Researcher: The nanobody covers a patch of helices and neighbouring loops, where hydrophobic side chains lie among charged ones, on a gamma-glutamylcyclotransferase family protein from Salinisphaera shabanensis.

The target sequence is MHQVFVYGTLRPGGRNHHFMATATHLGAYTTPAAFTLLDTGPYPAALDEGKTALVGDVFTVDDDTFAALDRLEDYPVHYTRRKLATDYGDAWVYLWIAAQDPTWPVIDHGDWCRHMREHSDNS

The starting nanobody is QVQLQESGGGLVQAGGSLRLSCAASGRTSGILAYAWFRQTPGKEREFVAAIFLGIGIKLYADSVKGRLTISRGNAKNTVSLQMNVLKPDDTAVYYCAAFGTRPIDDYDYWGQGTQVTVSS

Modelled complex:
């Protein structure tokens, strides 16, 4: 079993949350204000630097689910992962390490799911 | 572009079996995973199973574990859902889906669905 902190499409209500079908939701968590959250369009990219707190959720996942998450995130090519202390213990977080597009907007409030709700209403 | 075509649905008695099939055509090289979802009228679409290509990892919803099996046939860009010990609660439209990977393509393609009806 592994603990993972998810801040993007894997969160409850996110388009990829179904891949967490057997995961146990431990609860919501907001990180320290130490990140930058970028909007790539279809998904977020968090940088391991900056002054934004990431809004997310912590799950326990089995080995099969964890391997599937590595594939979804194209680990270790486009995202890396590291341990992050949370209220639920240490959890893996996926962090963007590939080239950045300078046109990607910054999500200043750190909440991808809120960001997507607000921007999908303008379609 | 990817097109998905489901087949194999139908009417079956409780306790019976069905095998659903999904054939993918078009530009399939970017597909990371195939999945099956199902939906009954008035309810949200429910995840059933997924298979991740290359690594062969399979994920199942708790409601179907041990009864439904996802697999693929290498020669046809085909994914299957073997459905055993069917219950009336399994009655739904079953959709095949295909998902791309980040950051190359984070997209999903859906078939039109195939009806499965399980009579008591």
């Amino acid at each position: 079993m592994h603990q993972v902190f998810v801040y993007g499409t894997l969160r409850p209500g996110g388009r990829n949350h179904h891949f967490m079908a057997t995961a146990t939701h431990l609860g919501a968590y907001t990180t320290p204000a130490a990140f930058t959250l970028l909007d790539t369009g279809p998904y977020p990219a968090a940088l391991d630097e900056g002054k934004t707190a990431l809004v997310g959720d912590v799950f326990t996942v089995d080995d099969d689910t964890f391997a599937a998450l590595d594939r979804l995130e194209d680990y270790p090519v486009h995202y890396t992962r590291r341990k992050l202390a949370t209220d639920y213990g240490d959890a893996w977080v996926y962090l963007w390490i590939a080239a950045q597009d300078p046109t990607w907007p910054v999500i200043d409030h750190g909440d991808w799911c809120r960001h997507m709700r607000e921007h999908s209403d303008n379609s | 572009q990817v097109q998905l075509q489901e087949s194999g649905g139908g009417l079956v008695q409780a306790g019976g079996s069905l095998r659903l099939s999904c054939a993918a055509s078009g530009r399939t090289s970017g597909i990371l995973a195939y999945a099956w979802f199902r939906q009954t009228p008035g309810k949200e679409r429910e995840f059933v199973a997924a298979i991740f290509l290359g690594i062969g990892i399979k994920l199942y919803a708790d409601s179907v574990k041990g009864r439904l099996t996802i697999s693929r046939g290498n020669a046809k860009n085909t994914v299957s859902l073997q459905m055993n010990v069917l219950k009336p609660d399994d009655t739904a439209v079953y959709y095949c889906a295909a998902f791309g990977t980040r950051p190359i393509d984070d997209y999903d393609y859906w078939g039109q669905g195939t009806q499965v009806t399980v009579s008591s």

Modeller: Every structure and binding effect here is computed, not measured. Numbering runs sequentially along each chain, not by an antibody scheme. Each mutant is made from and compared with the incumbent, the best design so far.

Researcher: In the binder's CDR2 loop, Phe52 rests against target Phe19, Ala68 and Leu72. What does Phe52Met do?

Modeller: It is predicted to impair binding, so it is dropped. Methionine keeps Phe19 and Ala68 but loses Leu72, perhaps because a flexible chain fills this hydrophobic patch less well than a ring.

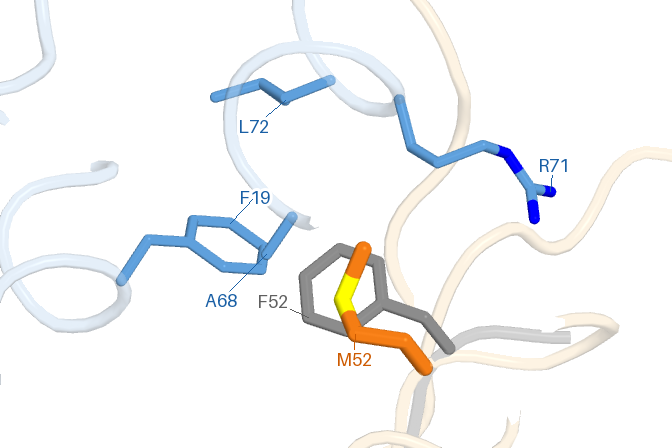
Phe52Met is shown with the old side chain gray, the new one orange, and target Phe19, Ala68 and Leu72 blue. The close-ups each come from a single predicted structure, whose polar contacts are dashed; only those that persist from model to model count as bonds in the text.

Researcher: What about Leu53Val, Leu59Thr and Arg102Met? Leu53's backbone hydrogen-bonds to target Arg71, and Leu59 touches target Phe19 and Asp64. Arg102, in CDR3, hydrogen-bonds to target Thr9, lies against Tyr43 and Tyr79, and forms a salt bridge with Glu73.

Modeller: This mutant is predicted to impair binding greatly. Val53 keeps the backbone bond, but Thr59 only grazes Phe19, and Met102 trades arginine's partners for target Leu72 and Asp74. Either loss could be responsible.

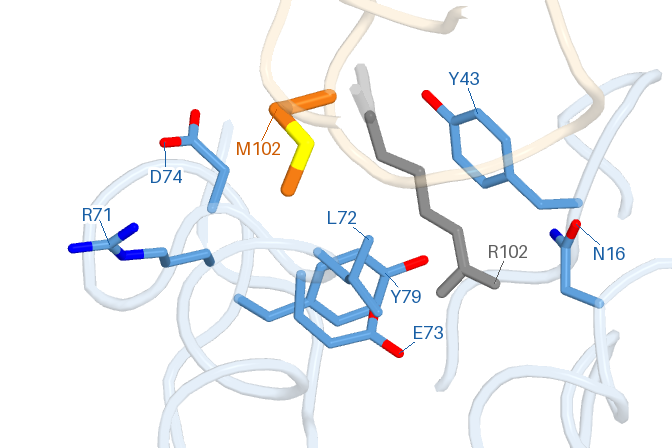
Arg102Met appears among target Tyr43, Leu72, Glu73 and Asp74.

Researcher: And Lys58Asn, Leu59Gly and Arg102Thr? Lys58 only brushes target Asp64, while the other two start with the contacts just described.

Modeller: Together they are predicted to impair binding severely, and the starting design stays. No reliable pose emerges, though stripping back two interface side chains is a plausible cause.

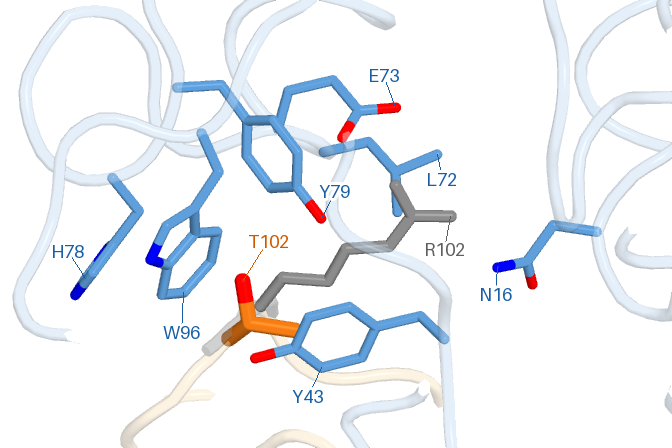
Arg102Thr is drawn with target Tyr43, Glu73 and Tyr79.

Researcher: In CDR3, Pro103 touches target His78, Tyr107 grazes target Arg15, and Asp108 forms a salt bridge with that arginine. How do Pro103Leu, Tyr107Arg and Asp108Gly fare?

Modeller: They are predicted to impair binding. Leu103 moves to target Leu72, and neither Arg107 nor Gly108 holds a lasting contact. Losing the salt bridge or proline's rigidity may matter, but the effects cannot be separated.

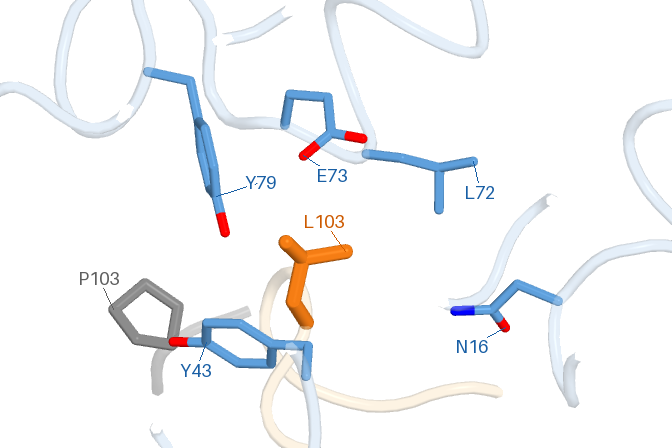
Pro103Leu is shown near target Leu72, Glu73 and Tyr79, with the old binder laid onto the new pose.

Researcher: What of Leu32Pro, Phe52Ile and Ile55Leu? Leu32, in CDR1, touches target Arg71 and Leu72, Phe52 covers its hydrophobic patch, and Ile55 leans on Arg71.

Modeller: The combination is predicted to impair binding sharply, and its placement is too uncertain to assign contacts. Proline might distort CDR1, or the reshaped CDR2 side chains might fit poorly.

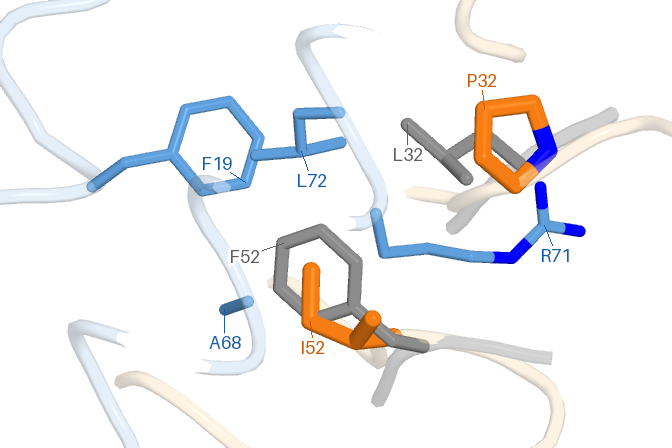
Phe52Ile and Leu32Pro appear beside target Phe19, Ala68, Arg71 and Leu72.

Researcher: Arg102Glu reverses the charge of the residue paired with target Glu73. What happens?

Modeller: It is predicted to improve binding, and this mutant becomes the incumbent. Glu102 hydrogen-bonds to target Thr9 and Asn16, touches Tyr43, and makes a backbone-to-backbone bond with Leu72. Binder Pro103 gains target Glu73, Asp74 and Tyr79. These gains apparently outweigh the like charge near Glu73 and a lost backbone bond from binder Asp106 to target Arg15.

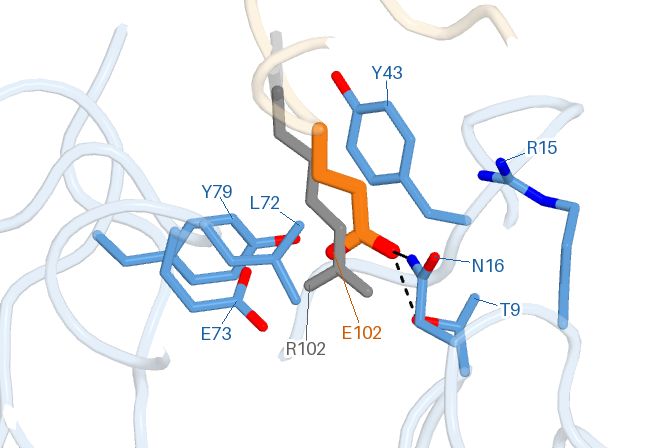
Arg102Glu is shown among target Thr9, Asn16, Tyr43, Leu72 and Glu73.

Researcher: Does Leu32Ile matter, given leucine's contacts with target Arg71 and Leu72?

Modeller: Predicted binding is about unchanged, so the incumbent stays. Isoleucine keeps Arg71 and loses Leu72, while binder Phe52 picks up Arg71, possibly compensating.

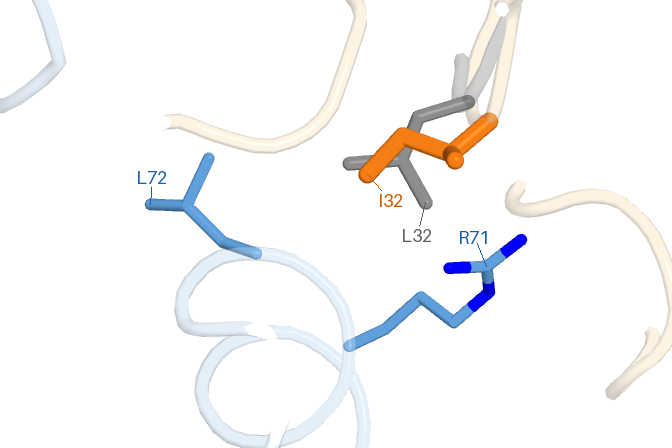
Leu32Ile appears next to target Arg71 and Leu72.

Researcher: Binder Asp106 now forms a salt bridge with target Arg15 and touches Pro42. What does Asp106Gly do?

Modeller: That edit is predicted to impair binding. Glycine offers only a backbone hydrogen bond to Arg15, probably a poor exchange for the charge pair and the packing.

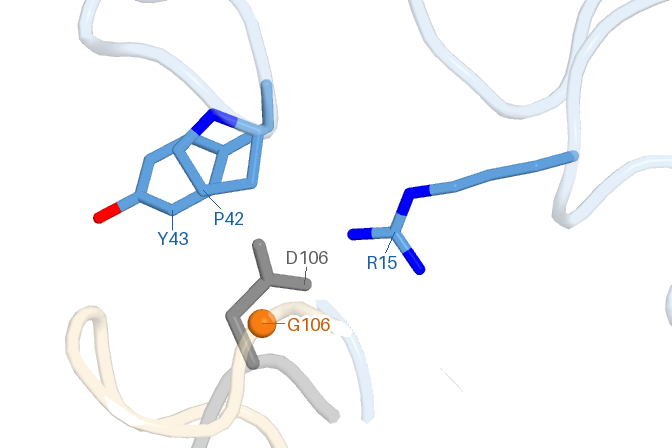
Asp106Gly is drawn with target Arg15, Pro42 and Tyr43.

Researcher: How about Ile57Lys, Leu59Gln and Ile104Lys? Ile57 touches target Asp64, Leu59 target Phe19, and Ile104 target Asp74 and His78.

Modeller: They are predicted to impair binding greatly, leaving no trustworthy pose. Lysines near aspartates look attractive, but replacing three hydrophobic side chains with polar ones may sacrifice too much packing.

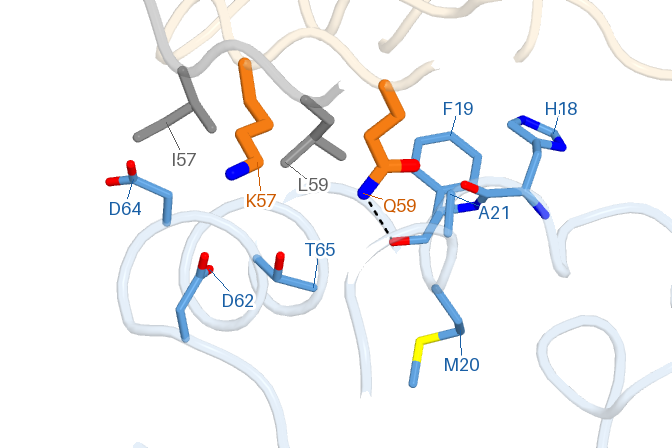
Leu59Gln and Ile57Lys are shown near target Phe19, Asp64 and Thr65.

Researcher: And Gly54Asp, Ile57Val and Thr101Ser? Gly54 scarcely reaches target Arg71, Ile57 meets target Asp64, and Thr101 meets target Asp74.

Modeller: This mutant is predicted to improve binding, and all three edits carry forward. Asp54 forms a salt bridge with Arg71, Val57 keeps Asp64, and Ser101 touches target Leu72. The new charge pair is the likeliest contributor, although it is not tested alone.

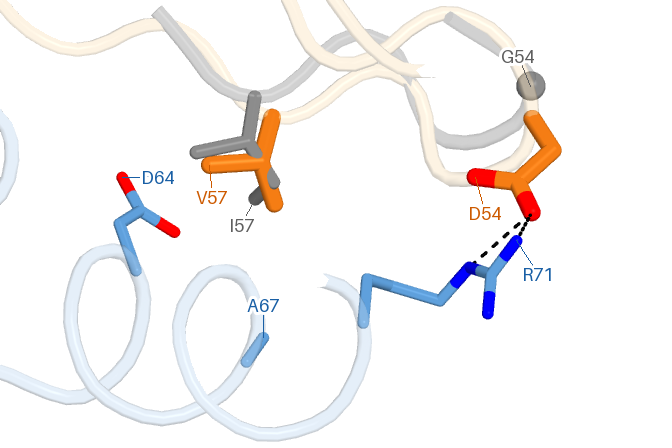
Ile57Val and Gly54Asp appear with target Asp64, Ala67 and Arg71.

Researcher: What comes of Leu32Ile, Gly100Tyr, Asp106Gly and Tyr107Arg? Leu32 touches target Arg71, and Gly100 skims target Leu72. Asp106 pairs with target Arg15, which Tyr107 grazes.

Modeller: The four are predicted to improve binding, giving a new incumbent. Ile32 keeps Arg71, Gly106 bonds to Arg15 through its backbone, and Tyr100 and Arg107 make only glancing contact. Elsewhere, binder Leu59 regains target Phe19 and binder Pro103 regains target Tyr79, while other contacts lapse. The contacts do not clearly explain the gain. Since Asp106Gly alone is unfavourable, context appears to matter.

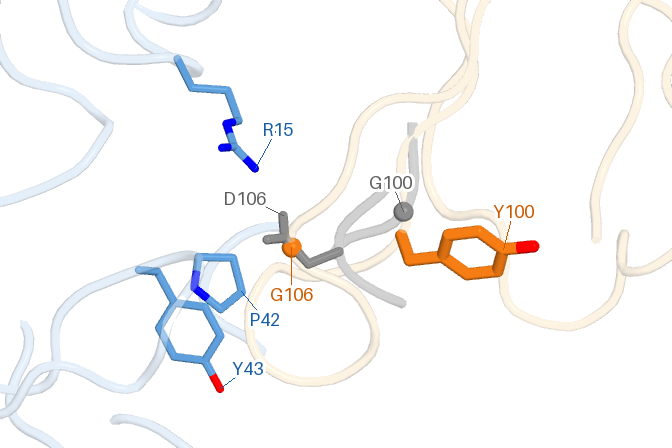
Asp106Gly and Gly100Tyr are drawn with target Arg15, Pro42 and Tyr43.

Researcher: What about Ile32Leu, Phe52Leu and Phe99Leu? Ile32 touches target Arg71, Phe52 target Phe19 and Ala68, and Phe99 target His18 and Phe19.

Modeller: Binding is predicted to stay much the same, and the edits are not kept. Leu52 swaps Phe19 for Arg71 and Leu99 loses His18, but Leu32 adds target Phe19 and Leu72. Neighbouring side chains may share the job of covering this patch.

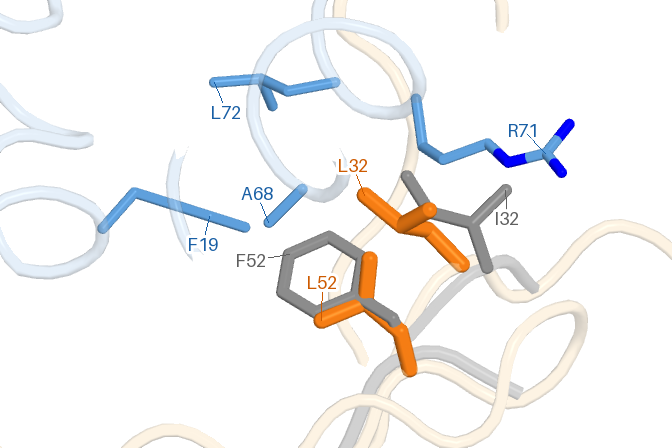
Phe52Leu and Ile32Leu are shown beside target Phe19, Ala68, Arg71 and Leu72.

Researcher: How do Gly30Arg, Asp54Ser, Lys58Thr and Glu102Pro fare? Gly30 and Lys58 have no stable contacts, Asp54 pairs with target Arg71, and Glu102 bonds to target Thr9, Asn16 and Leu72.

Modeller: They are predicted to impair binding. Arg30 and Thr58 remain unengaged, Ser54 replaces the salt bridge with a hydrogen bond, and Pro102 touches target Asp74 and His78 without glutamate's bonds. The lost polar interactions probably account for it.

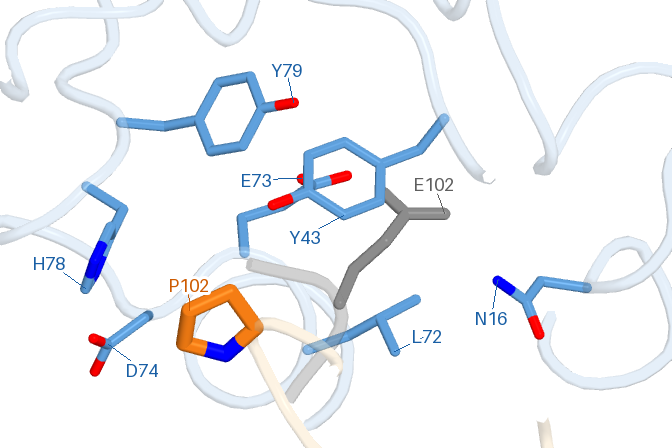
Glu102Pro appears among target Asn16, Leu72, Asp74 and His78.

Researcher: And Ile32Asp, Ile55Trp, Ser101Gly and Arg107Gln? Both isoleucines lie against target Arg71, with Ile55 also on Ala67. Ser101 touches target Asp74, and Arg107 brushes target Arg15.

Modeller: This mutant is predicted to impair binding severely. Trp55 finds no stable contact, and the other three only skim the target. Arg71 seems to need nonpolar packing along its chain, which another acid may not replace.

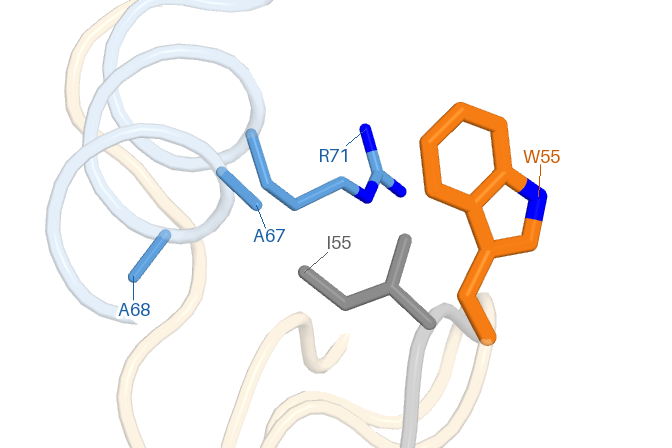
Ile55Trp is drawn with target Ala67, Ala68 and Arg71.

Researcher: Binder Leu59 sits against target Phe19. What does Leu59Asn do alone?

Modeller: It is predicted to impair binding. Asparagine leaves Phe19 and just reaches target Thr65, suggesting that the aromatic ring needs a hydrophobic partner here.

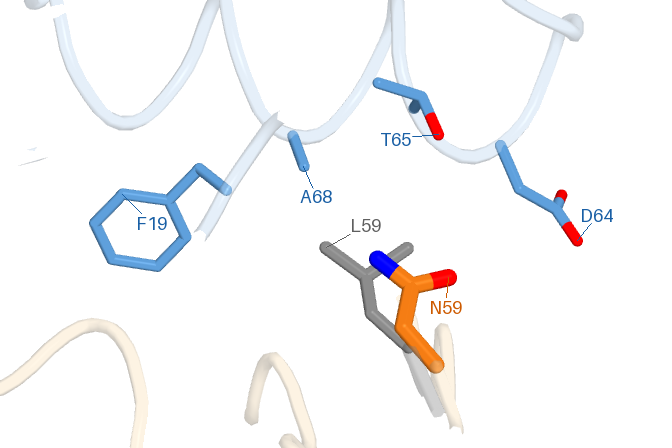
Leu59Asn is shown near target Phe19, Asp64 and Thr65.

Researcher: What of Leu59Tyr, Glu102His and Pro103Lys? Leu59 meets target Phe19, Glu102 holds its hydrogen bonds, and Pro103 nestles among target Glu73, Asp74, His78, Tyr79 and Trp96.

Modeller: Together they are predicted to impair binding greatly. Tyr59 keeps Phe19 and bonds to target Thr65. His102 bonds to target Tyr43, Leu72 and Glu73 but loses Thr9 and Asn16, and Lys103 retains only Asp74 and His78. The new bonds apparently cannot offset those CDR3 losses.

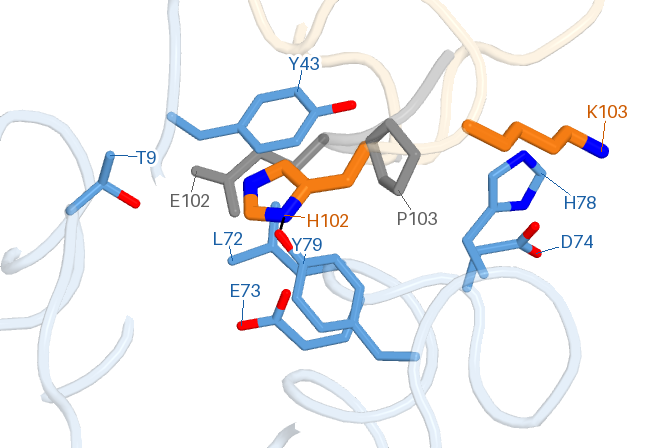
Glu102His and Pro103Lys appear with target Thr9, Tyr43, Glu73, Asp74 and His78.

Researcher: Binder Arg107 hardly reaches target Arg15. What does Arg107Phe change?

Modeller: It is predicted to leave binding essentially unchanged, so the incumbent stands. Phenylalanine also only grazes Arg15, which suggests a peripheral, tolerant position.

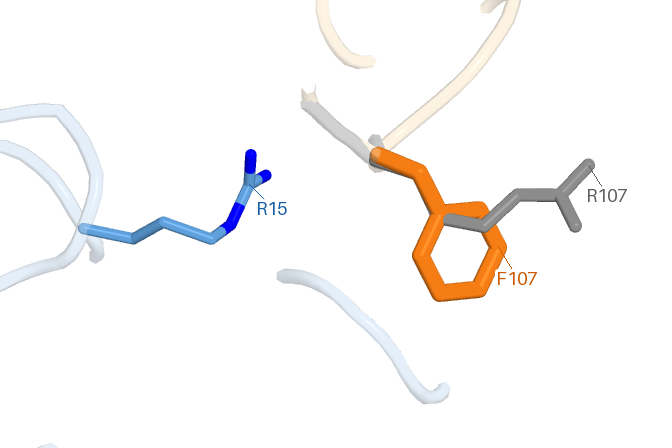
Arg107Phe is drawn beside target Arg15.

Researcher: Which design is best overall?

Modeller: The incumbent carrying Leu32Ile, Gly54Asp, Ile57Val, Gly100Tyr, Thr101Ser, Arg102Glu, Asp106Gly and Tyr107Arg. This set is predicted to improve binding greatly over the start, with a confidently modelled interface.

Its sequence is QVQLQESGGGLVQAGGSLRLSCAASGRTSGIIAYAWFRQTPGKEREFVAAIFLDIGVKLYADSVKGRLTISRGNAKNTVSLQMNVLKPDDTAVYYCAAFYSEPIDGRDYWGQGTQVTVSS

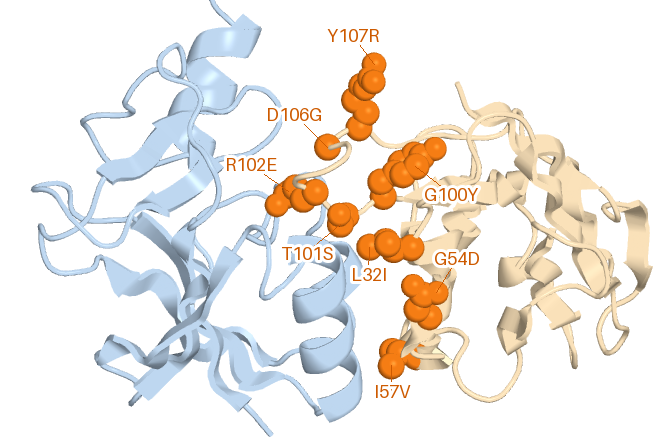
The whole final complex shows the target in pale blue, the binder in pale orange, and side chains that differ from the start as orange spheres.

Researcher: What does this target want from a binder?

Modeller: In CDR3, the predictions favour glutamate at 102, hydrogen-bonded to target Thr9 and Asn16, and proline at 103, tucked against target His78, Tyr79 and Trp96. Around target Arg71 they favour aliphatic side chains at binder positions 32 and 55, probably helped by an acid at 54. Target His18 and Phe19 suit hydrophobic cover, supplied by binder Phe52, Leu59 and Phe99 and the unedited framework residues Phe37 and Phe47. Binder position 107 appears permissive.

The predictions argue against small or polar residues at 59, methionine at 52, and removing Asp106 on its own. They also disfavour combinations that give up Glu102's hydrogen bonds, Pro103's packing or the nonpolar cover on target Arg71.